Designing a minibinder for tRNA-splicing endonuclease

Target, tRNA-splicing endonuclease: MLGYLVGNKVVIRDEKEASKLYNKGKYGTLEENKLTLSLVEALYLVERKKLKVFKGEEELDYDTLLKLAAELEPRFWVRFCVYRDIRKRGYITKTALKYGADFRVYDRGDVPGKDHAKWVLFAVNENDIFDWKRFAAMNRVAHSVRKSLLIGVVDDEGDVTYYEVRWKRP

Starting binder: SKRARRILKKLKPILNALKQYVEDGGDDEFDPDNFEITFIDYDHDEDEVKEVKEAVEEAQKELKENGLKIEFSYKVEEEK

Co-folded model of the target and the binder:
């Protein structure tokens, strides 16, 4: 399956490949039979050997795409560690940057378009400076879209630990 | 165990944020006493469950000693 790097996205131009990839795992955004992947989605699929990514005629391997993505997006490695981990655990996971979160996450078995995402997910490095204002802002994002907050904390080995935060509001 | 200590270390950013709230005098938009925090264990080992649960209880005790009544819980999630 072939994808092309355009700006900070990867585009699947073949209509059959785009439809198959979207329907199987709900990757990316499908518009007018063209599938557009985020860089975390693209790198995940390259790592799993389901996608080849090209810049012009040059194929980008995992390490080259990772390096490029890290130059294009802030906190890319931390976000990718969390994305890879939550996907491997069977959760459909979409970007949520327009909501001010790293991802939105569907419960296992739930499907975008039929079901609502249950969590907003933030990726955090265990060594990050993390204050009350940031914690409160994360909870405010989750509250504004009526979802629970999920925090994925990444250690220096790339392993992720998850904490669900619920606000018990009267 | 090493796993329990790693879990506690990765909880540290959240604990630090909550302690800062108390030190700053708290207030207004979100009261941390209204939060529940659940560690979701996807990789549980039957021999370690008790140790991990004890680590979560220790984190809750630390927050209580800092004047926070946050409910911490531990949930084992089935592997997919």
């Amino acid at each position: 399956m072939l994808g092309y790097l355009v700006g900070n996205k990867v585009v699947i131009r073949d209509e059959k490949e785009a439809s198959k990839l979207y329907n199987k795992g709900k990757y990316g955004t499908l518009e007018e039979n063209k599938l557009t992947l985020s860089l975390v989605e693209a790198l995940y699929l390259v790592e799993r050997k389901k996608l080849k990514v090209f810049k012009g005629e040059e194929e980008l391997d995992y390490d080259t795409l990772l390096k490029l993505a890290a130059e294009l997006e802030p906190r890319f490695w931390v976000r990718f560690c969390v994305y890879r981990d939550i996907r491997k655990r069977g959760y459909i996971t979409k970007t949520a940057l327009k909501y001010g979160a790293d991802f939105r996450v569907y419960d296992r078995g739930d499907v975008p378009g039929k079901d609502h995402a249950k969590w907003v997910l933030f990726a955090v490095n265990e060594n990050d400076i993390f204050d009350w204002k940031r914690f409160a802002a994360m909870n405010r994002v989750a509250h504004s879209v009526r979802k629970s907050l999920l925090i994925g904390v990444v250690d220096d080995e790339g392993d992720v630990t998850y904490y669900e935060v619920r606000w018990k509001r009267p | 165990s090493k796993r329990a200590r790693r879990i506690l270390k990765k909880l540290k950013p959240i604990l630090n944020a909550l302690k800062q709230y108390v030190e700053d005098g708290g207030d207004d938009e979100f009261d941390p006493d209204n939060f529940e925090i659940t560690f979701i264990d996807y990789d549980h080992d039957e021999d370690e469950v008790k140790e991990v649960k004890e680590a979560v209880e220790e984190a809750q005790k630390e927050l209580k000693e800092n004047g926070l009544k946050i409910e911490f819980s531990y949930k084992v999630e089935e592997e997919k």

Every structure and every effect on binding described here is a computational prediction, not a measurement.

Q: Should I prioritize K9->E with E78->V when choosing which binders to make?

A: There is no particular reason to; predicted binding is about unchanged. In the binder's first helix, K9 rests against target E126, a contact that the like-charged glutamate gives up. Binder loop residue 78 loses its backbone hydrogen bond to target R108. Neither contact seems essential. The starting binder remains the template, the design on which new mutations are made.

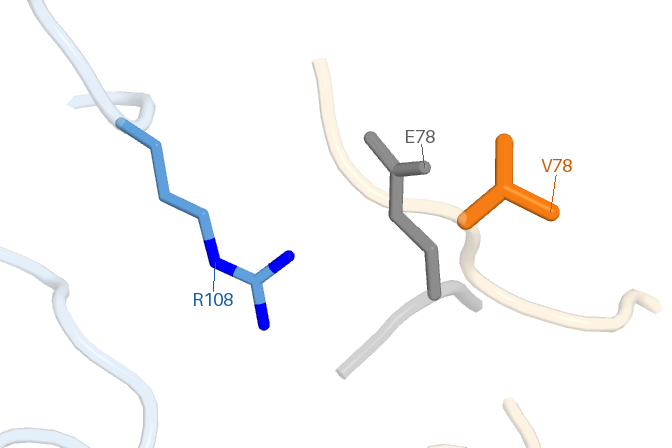
E78->V beside target R108, with the old side chain gray, the new one orange and target residues blue. Only one of the repeated predictions is pictured each time, with dashes for its possible hydrogen bonds; the text goes by what most predictions agree on, which may be fewer bonds.

Q: Is binding lost with P13->L and D24->Q?

A: No, it is predicted to improve. In the binder helix, P13 touches target E126 and F130, whereas leucine lies against F130 and V153. Binder Q24 grazes target W132, where aspartate had no steady contact. Leucine plausibly suits both the helix and this nonpolar patch better than proline, though either mutation could be responsible. Both enter the template.

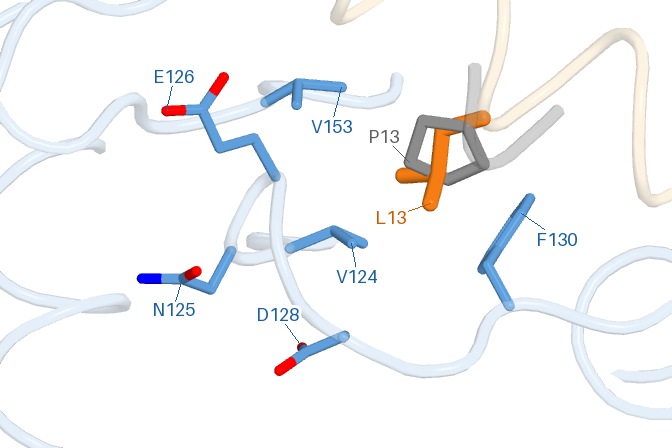
P13->L among target E126, F130 and V153.

Q: Is the variant with A17->G and E77->Q worse at binding than the template?

A: Yes, it is predicted to be worse. Binder A17 sits against target F130 and D131, while glycine only skims the surface and may loosen the helix. On the binder's second strand, neutral Q77 loses the salt bridge to target R108. Either loss could matter, and neither mutation is kept.

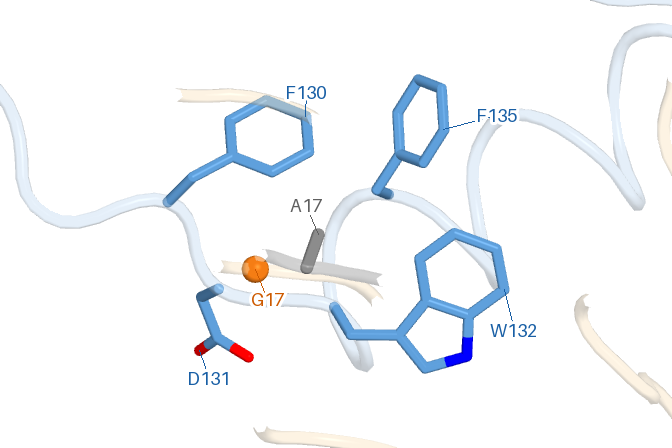
A17->G near target F130, D131 and W132.

Q: Should I prioritize Y21->D with K80->R?

A: No, deprioritize it; computed binding falls. Binder helix position 21 still touches target W132, but a small charged group is probably a poorer partner for tryptophan than an aromatic ring. At the binder's tail, arginine, like lysine, only brushes target R89 and R108. The template stands.

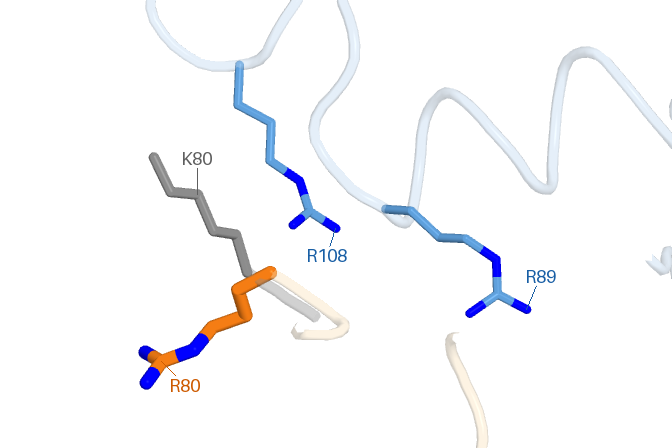
K80->R beside target R89 and R108.

Q: Is binding lost with I37->W and E77->V?

A: Yes, modelled binding declines. On the binder's first strand, I37 contacts target Y163 and V165. Tryptophan trades Y163 for target F135, which loses its contact with binder L18, suggesting that the large ring crowds the core. Binder V77 also gives up the salt bridge to target R108. Both mutations are dropped.

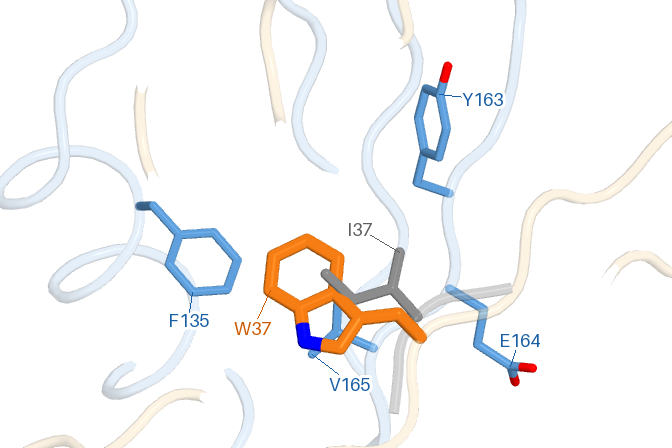
I37->W among target F135, Y163 and V165.

Q: Is the variant with K9->R and K80->Q worse at binding than the template?

A: No, it is predicted to be about equivalent. Binder R9 keeps the positive charge and the salt bridge that lysine makes with target E126 in the template. Binder Q80 settles against target R108 without evident benefit. The template is unchanged.

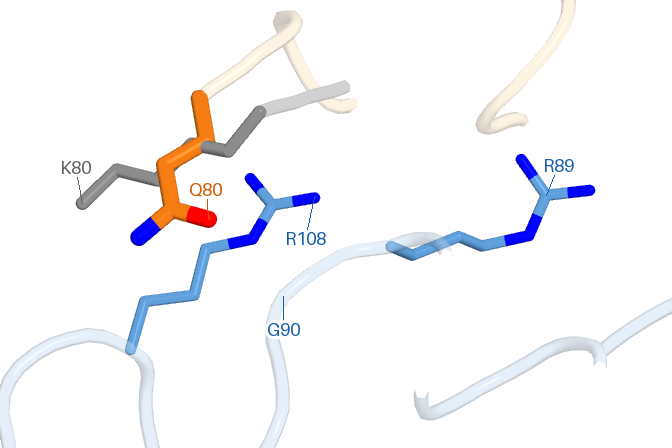
K80->Q near target R89, G90 and R108.

Q: Should I prioritize T38->Y with Y42->V?

A: No; predicted binding falls sharply. Binder strand position 38 keeps its backbone hydrogen bond to target E164 and adds contact with R166. In the following binder loop, Y42 nestles among target R89, Y91 and Y162 and hydrogen bonds to Y91, whereas valine reaches only R89. Losing that ring and hydroxyl is the likelier cause, though it is not tested alone. Neither mutation is kept.

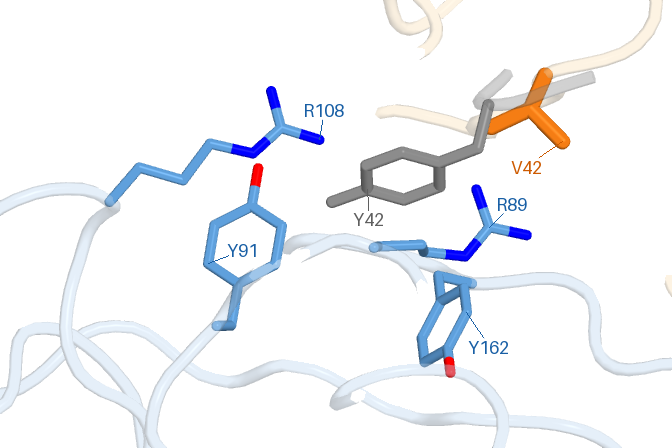
Y42->V among target R89, Y91 and Y162.

Q: Is binding lost with R6->K and K80->R?

A: No, it is expected to be preserved. At binder helix position 6, lysine forms the same salt bridges as arginine with target D155, E157 and D159, so either positive side chain seems to serve. Binder R80 leans on target R89 and R108, and its tolerance here points to Y21->D as the earlier liability. The template stays.

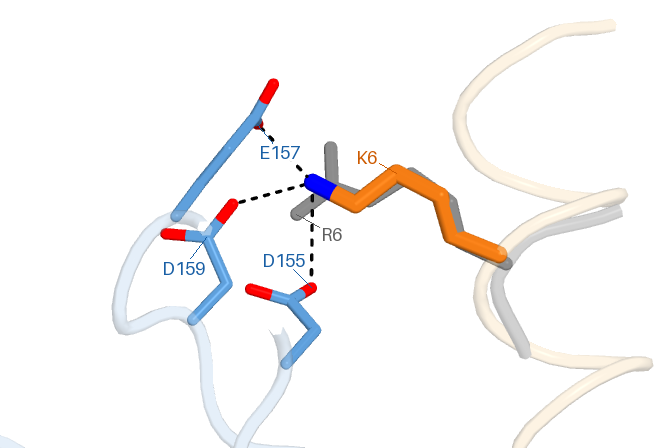
R6->K facing target D155, E157 and D159.

Q: Is the variant with A17->L and E29->Y worse at binding than the template?

A: Yes, it is computed to be worse. Binder L17 adds contact with target F135, and binder loop residue Y29 lies against target R140. However, binder L18 loses target F135, and binder F30 loses target W132. The larger side chains may be displacing their neighbours. Both are set aside.

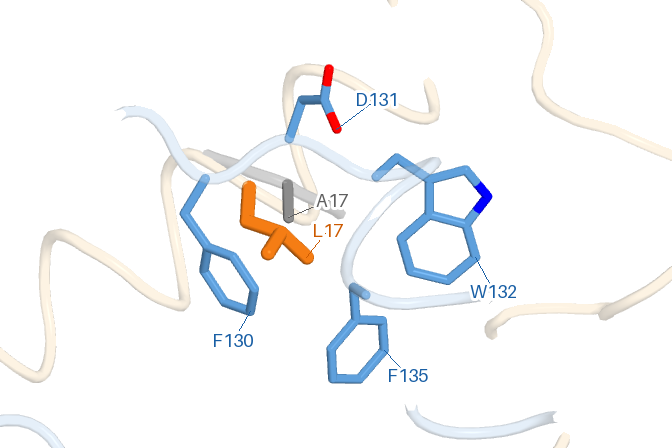
A17->L near target F130, D131 and F135.

Q: Should I prioritize Q20->S with F39->A?

A: Yes, prioritize it; predicted binding rises. In the binder helix, S20 keeps the hydrogen bond to the backbone of target W132. On the binder's first strand, A39 still touches target Y163 but no longer T161. Binder I14 gains target F130 and I151, so the smaller side chains may let the helix seat better, though their shares cannot be separated. Both join the template.

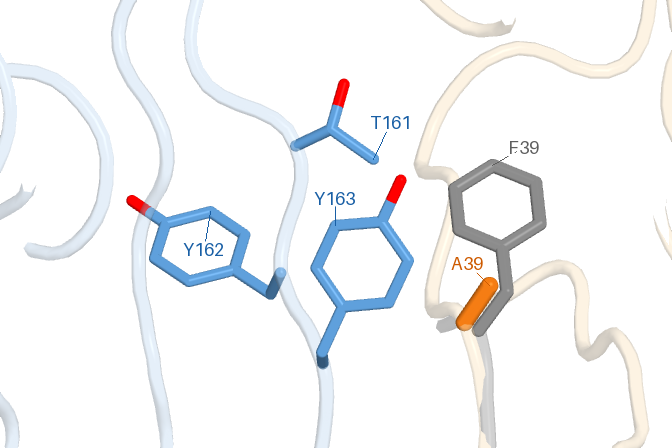
F39->A beside target T161, Y162 and Y163.

Q: Is binding lost with L18->M and E79->A?

A: Yes, it is predicted to decline. Binder helix residue M18 touches target W132 as well as F135, but binder Q24 loses hydrogen bonds to target D131 and K133, hinting at a shifted helix. In the binder's tail, A79 cannot keep the salt bridge to target R89. Neither mutation is carried forward.

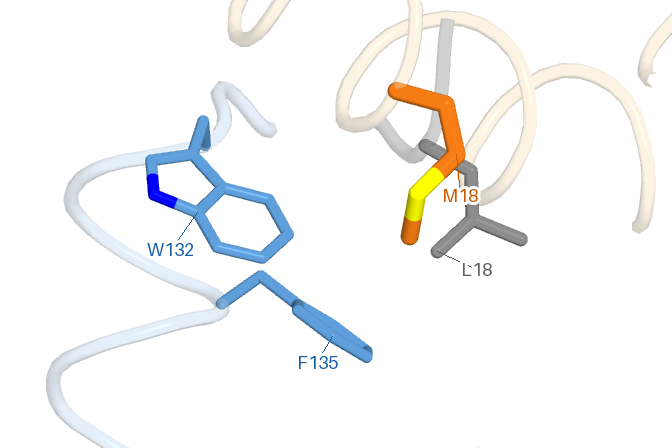
L18->M beside target W132 and F135.

Q: Is the variant with L13->K and E77->D worse at binding than the template?

A: Yes, it is predicted to be far worse. Binder L13 fits against target E126, F130 and V153, while lysine offers only a hydrogen bond to the E126 backbone. A charge probably suits this largely nonpolar patch poorly. Binder D77 gains a salt bridge to target R108, which does not rescue the variant. The template stands.

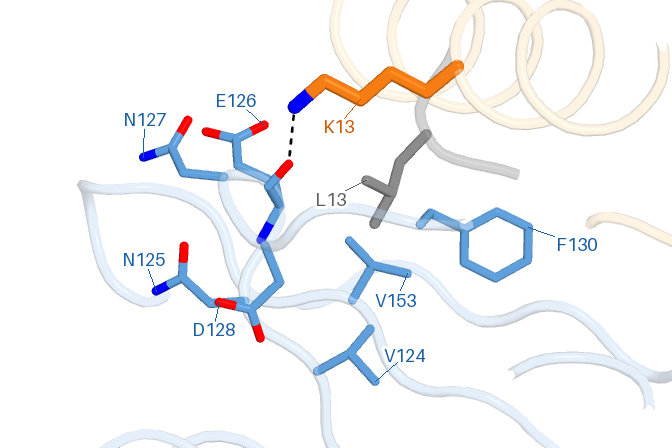
L13->K among target E126, F130 and V153.

Q: Should I prioritize K9->H with A17->Y?

A: No; modelled binding drops steeply. Binder H9 loses the salt bridge to target E126. Binder Y17 keeps target F130 but loses D131 and the backbone hydrogen bond with W132. Since position 9 tolerated glutamate earlier, the likelier problem is a bulky ring where the helix runs close to the target. Both mutations are dropped.

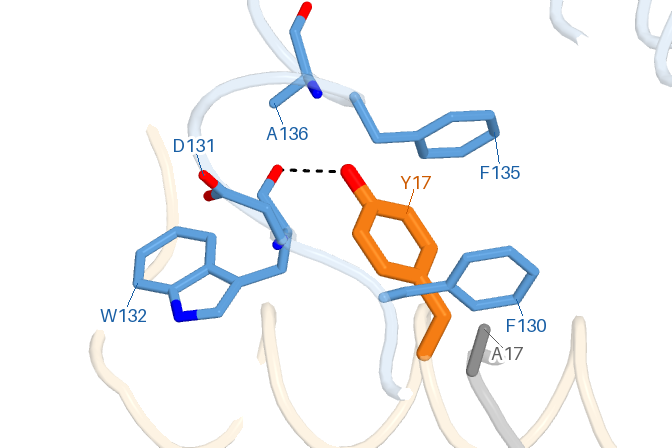
A17->Y near target F130, D131 and W132.

Q: Is binding lost with L13->Y and F35->I?

A: Yes, computed binding weakens. Binder Y13 keeps leucine's partners and adds target V124, plus hydrogen bonds to the backbone of N125 and D128. On the binder's first strand, I35 retains target W132 and W167 but loses F135, N139 and V165. Removing that ring may outweigh the new contacts, although tyrosine could carry its own cost. The template is unchanged.

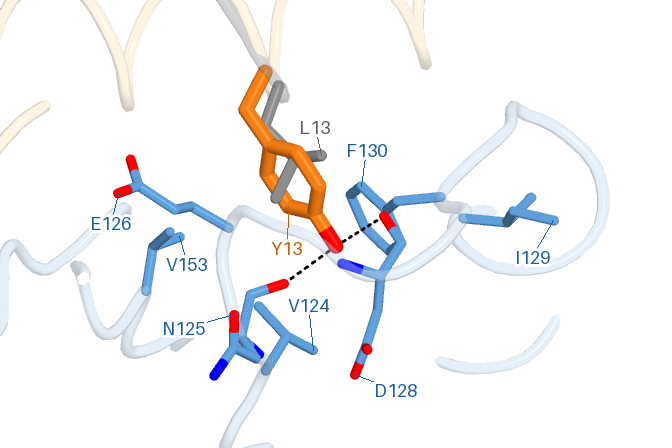
L13->Y among target V124, N125, D128 and F130.

Q: Is the variant with I14->P and L18->Y worse at binding than the template?

A: Yes, it is expected to be much worse. Binder P14 keeps target Y163 but loses F130 and I151, and binder Y18 has no lasting contact where leucine met target F135. Proline probably distorts the helix, and tyrosine may not fit leucine's space. Neither is kept.

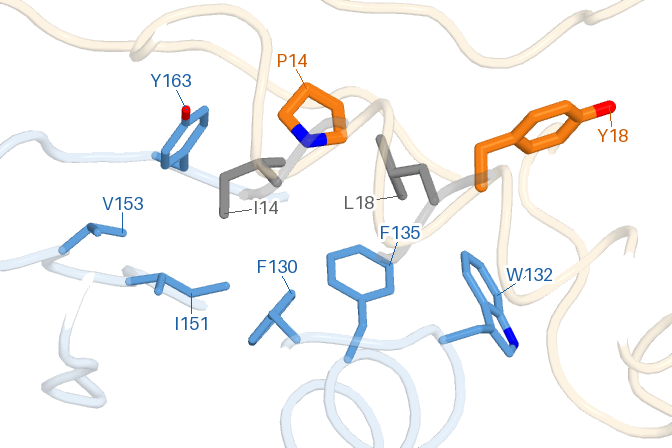
I14->P and L18->Y near target F130, F135, I151 and Y163.

The best design overall carries P13->L, Q20->S, D24->Q and F39->A. It is predicted to bind better than the start, with a confidently modelled interface.

Final binder: SKRARRILKKLKLILNALKSYVEQGGDDEFDPDNFEITAIDYDHDEDEVKEVKEAVEEAQKELKENGLKIEFSYKVEEEK

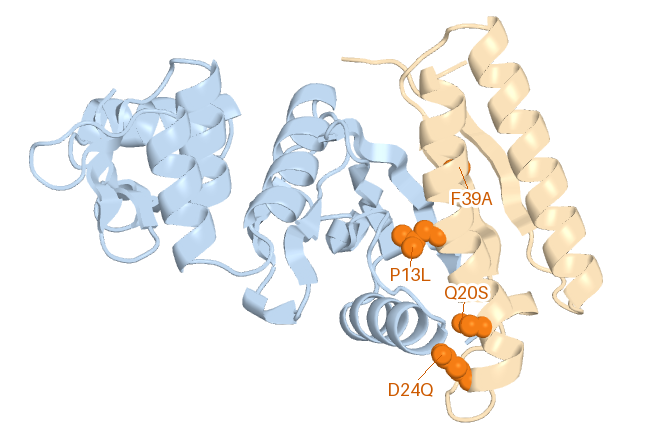
The final complex, with the target pale blue, the binder pale orange and the side chains that differ from the start as orange spheres.

The predictions favor a binder whose helix and strand together cover the target's nonpolar surface around F130, W132, F135, I151, V153 and Y163. On the binder helix, they favor aliphatic L13, I14 and L18, alanine at 17, and aromatic Y21 against target W132. Polar binder residues S20 and Q24 supply hydrogen bonds around target D131 to K133, while positive side chains at binder positions 6 and 10 meet the acidic patch around target D155.

The binder's first strand pairs through its backbone with target Y162, E164 and R166. Here the predictions favor aromatic F35, moderately sized I37 and, alongside S20, a small A39, with Y42 in the next loop reaching target Y91. Binder positions 9, 78 and 80 appear more forgiving.

Because the mutations come in pairs, these preferences are inferences. They argue against lysine at binder position 13, proline at 14, glycine or bulk at 17, aspartate at 21, tryptophan at 37, replacing L18, and removing the rings at 35 and 42. A larger side chain can add contacts of its own while its neighbours lose theirs and predicted binding falls.